Mutational analysis of a nanobody designed against a DUF4363 family protein

The target was a DUF4363 family protein from an Acidimicrobiia bacterium, and the sequence used may represent only one domain of it.

Target sequence: MSATRLRGLVASTLVVLVLSSCSAARPSWEVWDLTWATAQSAVPSASALVASGESGLCDSGLAQLRSIRSDLVPTPEPLLDETMNDWIETAEAALFACPPINDESYEAAFAELDQLEAAIESLIAGR

Starting nanobody (VHH): QVQLQESGGGLVQAGGSLRLSCAASGSIASFDYVGWYRQAPGKLRELVAAIISDGRIRYADSVKGRFTISRDNAKNTVYLQMNSLKAEDTAVYYCNASVKRGGYDYDYWGQGTQVTVSS

Modelled complex:
Amino acid sequence: MSATRLRGLVASTLVVLVLSSCSAARPSWEVWDLTWATAQSAVPSASALVASGESGLCDSGLAQLRSIRSDLVPTPEPLLDETMNDWIETAEAALFACPPINDESYEAAFAELDQLEAAIESLIAGR
Amino acid sequence: QVQLQESGGGLVQAGGSLRLSCAASGSIASFDYVGWYRQAPGKLRELVAAIISDGRIRYADSVKGRFTISRDNAKNTVYLQMNSLKAEDTAVYYCNASVKRGGYDYDYWGQGTQVTVSS
Repeated sequence: MSATRLRGLVASTLVVLVLSSCSAARPSWEVWDLTWATAQSAVPSASALVASGESGLCDSGLAQLRSIRSDLVPTPEPLLDETMNDWIETAEAALFACPPINDESYEAAFAELDQLEAAIESLIAGR
Repeated sequence: QVQLQESGGGLVQAGGSLRLSCAASGSIASFDYVGWYRQAPGKLRELVAAIISDGRIRYADSVKGRFTISRDNAKNTVYLQMNSLKAEDTAVYYCNASVKRGGYDYDYWGQGTQVTVSS
């Protein structure tokens, strides 16, 4: 079952309970962690791309990321939202540009992704 | 508030052509990303073609040279011209777009249009 069914139930419940905060409900860490793991699996490592020699990993990864990105933000922690948006944008740019092996700009984008993931994981650990 | 509606799908013989359209209810000029994806029965959704805000275009290898993506900002419409169609192009085709507004990314998907290529 997709995460979409869980969000439908949450939305219905929140409408009944009166929206005193005037903000959209944030997902639980339990639900969001699954979405984040799915997003990470959509992005192959730079070494996997080099080893495979296939542009198809970028195409399938881009399709997967595009289908789930609206579920990644808002995150459970407001301080994480901007870093998550940066990760999404950087990941999509890398997959979109999916270059020949040894392109320095491609390697730089994947290095930036590693840094953003480390920042995200640090915020997750501090919860 | 933005809605995307695909049209132009249908049944066509192999070697034929179709032009898909994706009409947006908001200004297409504000989108940072527009693209076409497709999903065949029993398969995962895959990229067909996309345009990003700086004008770069990506095509899937399987459609390169046969399909052309374009946008018409005046008509708030994204197009996919599909030539030399093959049976393996049979799928539901989805329009996808996103826009950054007030520091947030807003992402939209159409409901899809069926393309069926017969031999």

The site was largely helical. On the target, it comprised one stretch bearing D59, L62, A63, R66, S67 and R69, and another running from D81 through N85 and E89 to F96. Residues are numbered sequentially along each chain, without an antibody numbering scheme. Each step mutated the best nanobody so far, termed the template, and was compared with it. All structures and binding effects were computed rather than measured, and may be mistaken.

Step 1. R58I, in CDR2, was predicted to be severely damaging. The binder's R58 had formed a salt bridge with target D59, hydrogen-bonded to the backbone of target F96 and rested against that residue. Isoleucine is shorter and can make neither polar interaction, which probably explains why the variant could not be placed reliably on the target.

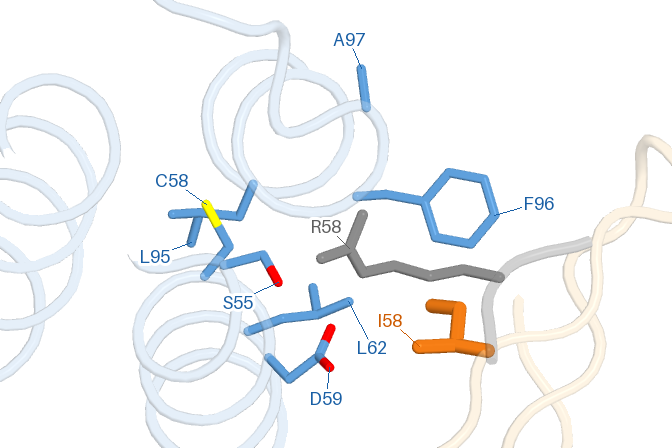
R58I near target D59 and F96, with the old side chain in gray, the new one in orange and target residues in blue. Throughout, dashed lines are the polar contacts of just the one model drawn; the discussion ignores those that don't recur across predictions.

Step 2. N96L, in CDR3, came out far behind in the prediction. The binder's asparagine had hydrogen-bonded to target R66, and with leucine no dependable binding mode emerged. A bulkier, nonpolar side chain may be a poor neighbor for that charged arginine.

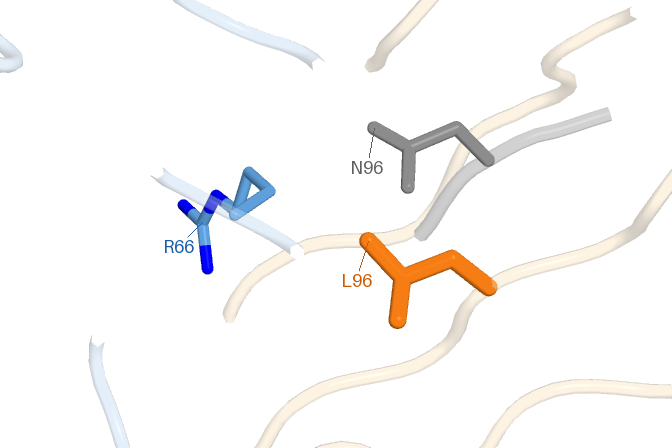
N96L beside target R66.

Step 3. Y33R/S98I was expected to give a much weaker binder. Both binder residues had engaged target R66, Y33 of CDR1 by packing and S98 of CDR3 by a hydrogen bond. The variant's orientation was uncertain. Either a positive charge or a branched hydrophobic group beside R66 could have been responsible.

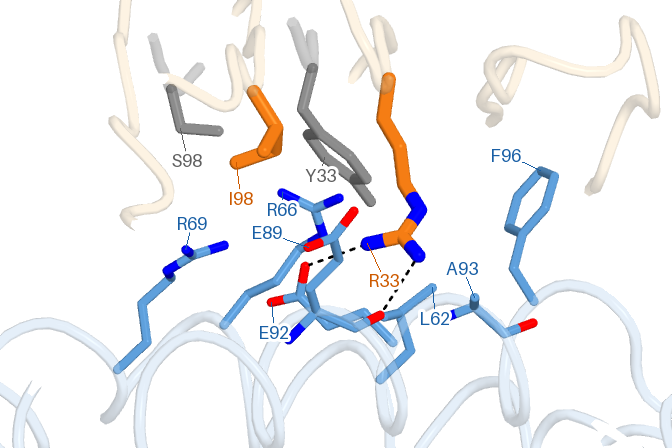
Y33R/S98I with target R66, R69, E92 and F96.

Step 4. With Y33K/R58Y, the nanobody fell well behind in the prediction and lacked a well-defined position on the target. Lysine introduced a like charge where Y33 had touched target R66, while tyrosine could not replace the salt bridge from R58 to target D59. Their contributions could not be separated.

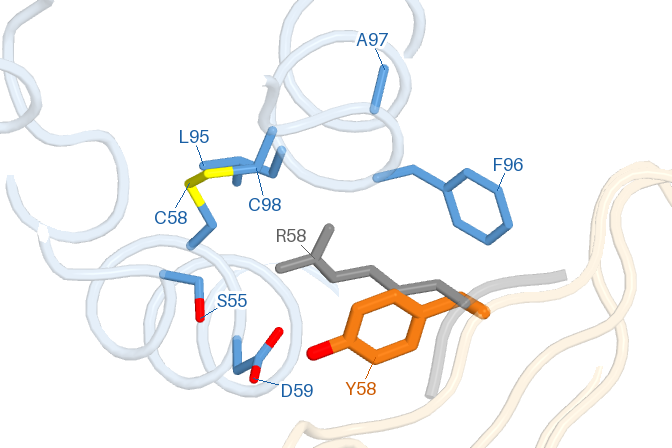
R58Y, overlaid on the template's pose, near target D59 and F96.

Step 5. R58F alone was predicted to be highly damaging, and no credible complex was obtained. A phenyl ring could in principle stack against target F96, but offers nothing to its backbone or to D59. Together with step 1, this suggested that hydrophobic contact could not replace the arginine's polar interactions.

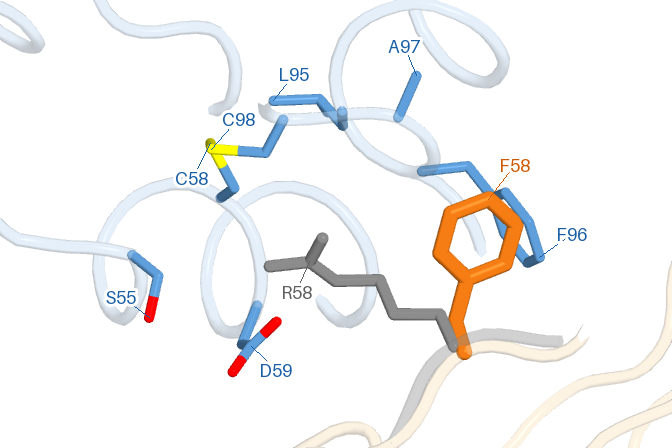
R58F, superimposed on the template's pose, with target D59, L95 and F96.

Step 6. A far weaker binder was expected from R58T/D107E, whose placement was also unresolved. The binder's D107, in CDR3, had formed a salt bridge with target R66 and touched R69. Glutamate kept that charge, whereas threonine removed both the charge and the reach of R58. The latter was the likelier cause, although D107E was never tested alone.

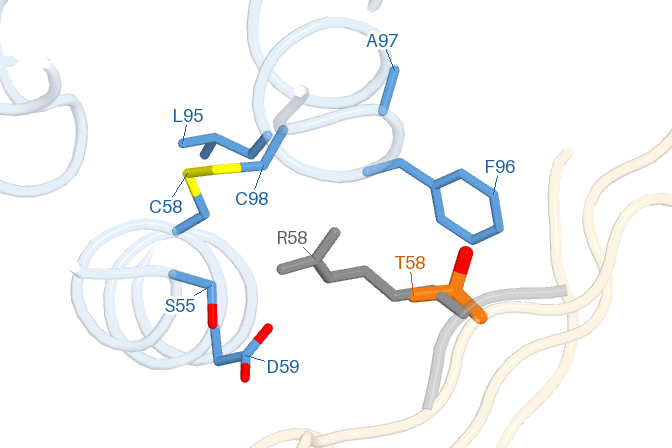
R58T, placed on the template's pose, near target D59 and F96.

Step 7. Y33W was predicted to be damaging. The binder's tyrosine had lain against target R66, and tryptophan kept that contact while extending to target L62 and F96. The contacts therefore did not explain the setback, but showed that touching more of the target need not improve a design.

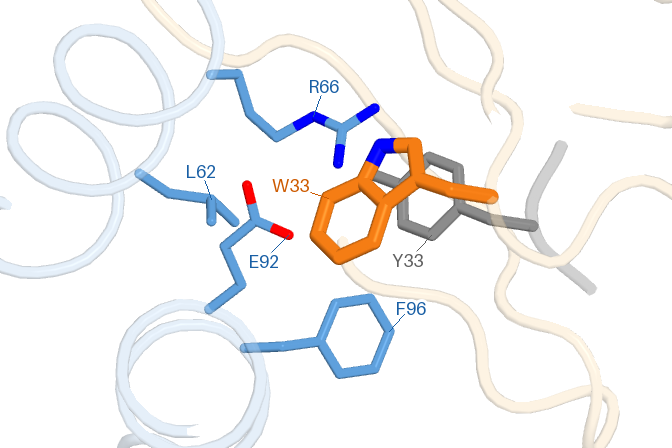
Y33W among target L62, R66, E92 and F96.

Step 8. R58K/D105T came out a long way behind in the prediction, without a trustworthy docked structure. Threonine in CDR3 removed the salt bridge between binder D105 and target R69. Lysine preserved the charge at position 58, but lacks the flat guanidinium group that had probably let arginine engage target D59 and F96 together. This step alone could not apportion the loss.

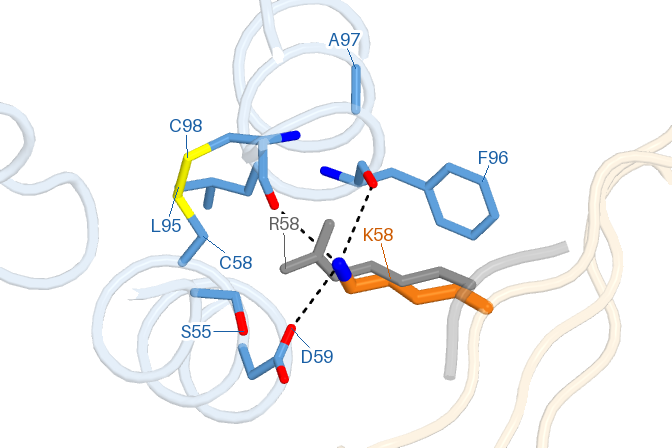
R58K near target D59 and F96.

Step 9. I52D/K100T was expected to yield a weaker binder. In the template, I52 of CDR2 had leaned on target F96, and K100 of CDR3 had paired with target E89. The variant's binding mode was unclear, so either the charge placed beside an aromatic ring or the forfeited salt bridge may have mattered.

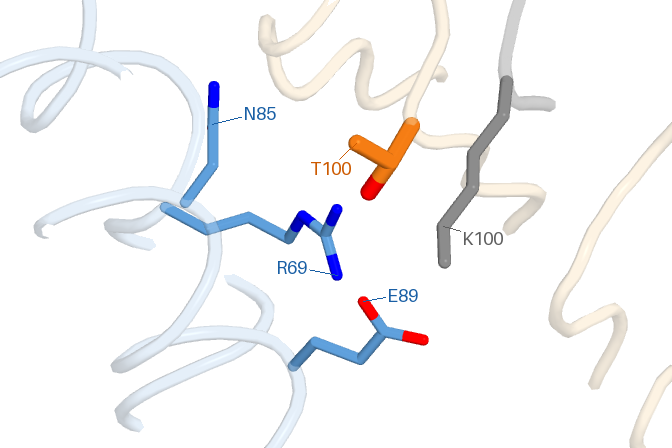
K100T, overlaid on the template's pose, with target R69, N85 and E89.

Step 10. For S98Y, the predicted damage was large, and the complex could not be modelled with confidence. The binder's small serine had hydrogen-bonded to target R66. Tyrosine also carries a hydroxyl, but on a much larger side chain, so crowding was a plausible cause, as with isoleucine in step 3.

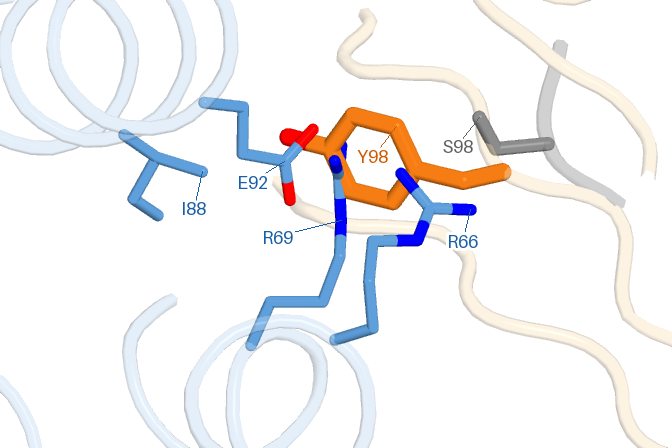
S98Y, superimposed on the template's pose, near target R66, R69, I88 and E92.

Step 11. Y33F/A50L finished far behind in the prediction, and no reliable arrangement of the chains was found. Phenylalanine removed the hydroxyl from the binder's ring against target R66, while leucine enlarged a CDR2 alanine that had only grazed target F96. Crowding at position 50 was possible but not established. The starting nanobody remained the template.

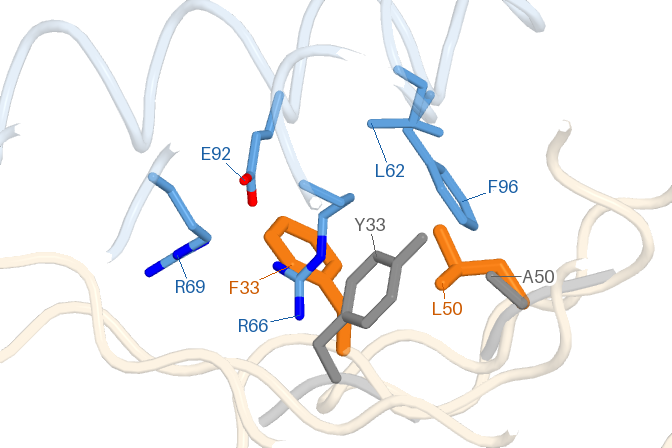
Y33F/A50L with target L62, R66 and F96.

Step 12. G102S/D105T, both in CDR3, was predicted to be advantageous. The binder's T105 gave up the salt bridge to target R69, but lay against that residue and hydrogen-bonded to both it and target E89. A neutral hydroxyl may suit a position between opposite charges better than aspartate, which would repel E89. Position 102 made no persistent contact before or after, though serine could have influenced the loop's shape, so neither mutation could be credited alone. The result also pointed to R58K as the likelier problem in step 8. This variant became the template.

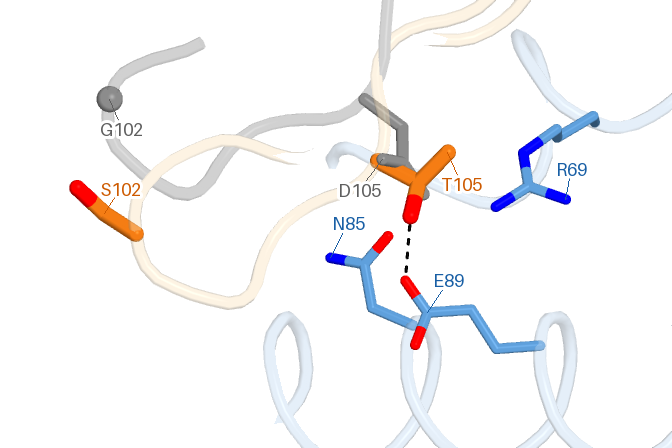
G102S/D105T with target R69, N85 and E89.

Step 13. Y104L was expected to produce a stronger binder. The CDR3 tyrosine had only brushed target D81 and N85, whereas leucine settled against D81, E82 and N85, and the binder's T105 gained a hydrogen bond to N85. The smaller side chain may have allowed the loop to sit closer to this polar helix. The mutation was carried forward.

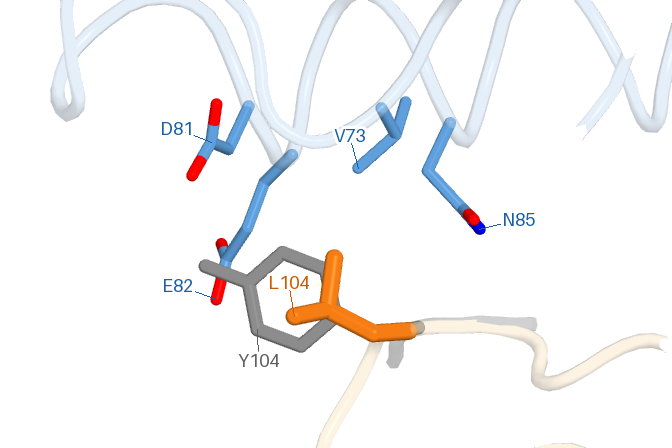
Y104L near target V73, D81, E82 and N85.

Step 14. F31L, in CDR1, came out behind in the prediction. Neither side chain touched the target consistently, suggesting an indirect effect through loop support. Binder Y33 gained contact with target F96, and framework W109 gained a hydrogen bond to the backbone of target R66. In CDR3, however, K100 and L104 lost their packing against target E89 and E82, respectively, and T105 lost its hydrogen bond to N85. The template was kept.

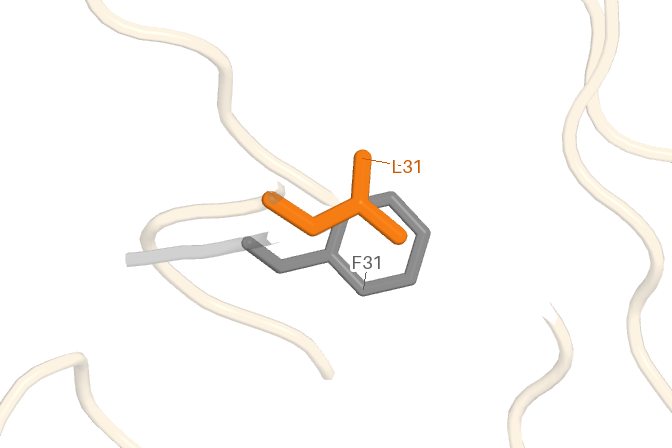
F31L, with no target residue close enough to be drawn.

Step 15. The conservative CDR2 mutation I57L was predicted to be damaging. Both side chains made only marginal contact with target F96. Elsewhere, binder Y33 and A50 came to rest against F96 and W109 bonded to the backbone of target R66, while K100 and L104 again lost packing against target E89 and E82. As in step 14, the gains may have come at the expense of CDR3, and the mutation was discarded.

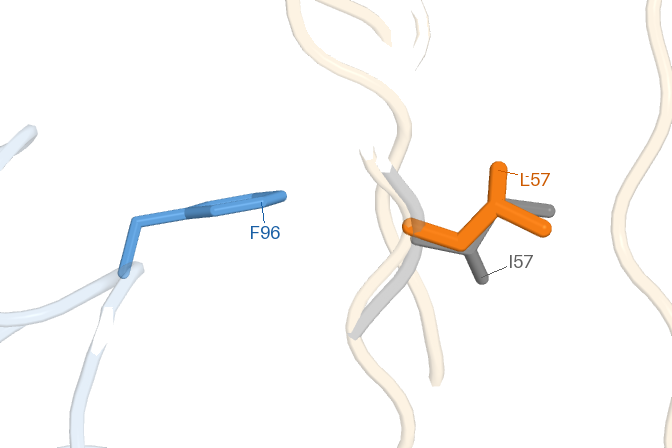
I57L beside target F96.

Step 16. A50P/S98G came out ahead in the prediction. The binder's P50 sat against target F96, which alanine had scarcely reached, suggesting that a compact ring suited this space. S98 by then only skimmed target R66, and glycine made no lasting contact. In the framework, Y37 exchanged packing against R66 for a hydrogen bond, and L47 regained contact with target L62. Meanwhile, binder N96 lost its bond to R66, K100 lost packing against target E89, and binder D32 approached the like charge of E89. The loss of that bond was thus affordable here, so it may not fully explain step 2. Neither mutation was isolated, and both were retained.

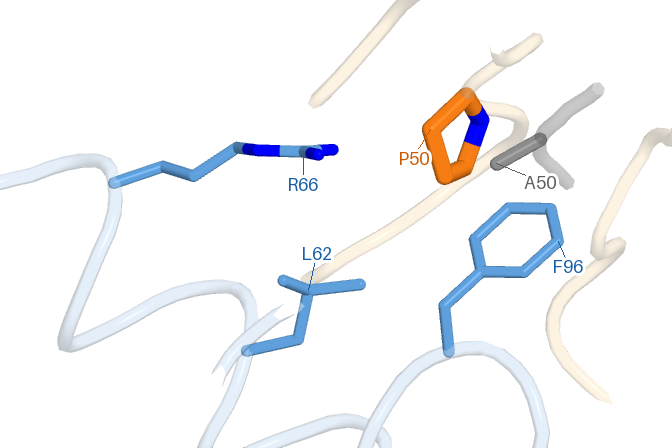
A50P near target L62, R66 and F96.

The best design overall was that of step 16, carrying A50P/S98G/G102S/Y104L/D105T. It was expected to be a much stronger binder than the starting nanobody, and its interface was modelled with confidence.

Final nanobody: QVQLQESGGGLVQAGGSLRLSCAASGSIASFDYVGWYRQAPGKLRELVAPIISDGRIRYADSVKGRFTISRDNAKNTVYLQMNSLKAEDTAVYYCNAGVKRSGLTYDYWGQGTQVTVSS

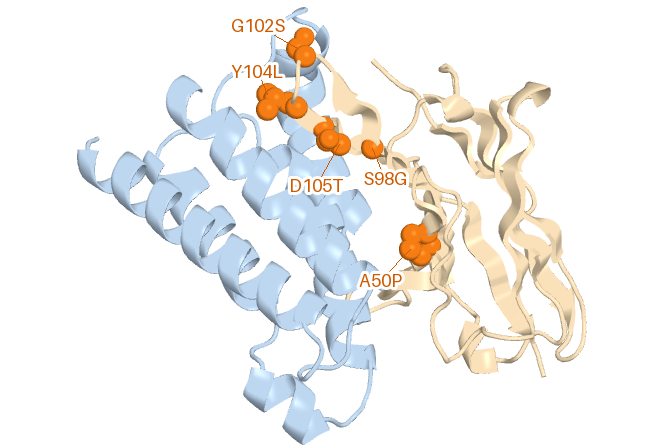
The final complex, with the target in pale blue, the binder in pale orange and side chains that differ from the start as orange spheres.

Taken together, the predictions favored arginine at binder position 58, bridging target D59 and the F96 backbone, with P50, I52 and R56 gathered around F96. At target R66 and its neighbors, they favored the binder's aromatic Y33, Y37 and W109, with L47 covering target D59 and L62. In CDR3, the preferred combination was a very small residue at 98, lysine at 100 for target E89, leucine at 104 against D81 and N85, and threonine at 105 between R69 and E89, with the loop's backbone hydrogen-bonding to N85. The predictions argued against replacing R58, placing tryptophan at 33, leucine at 96 or bulk at 98, and assuming that peripheral residues such as F31 and I57 could be changed freely.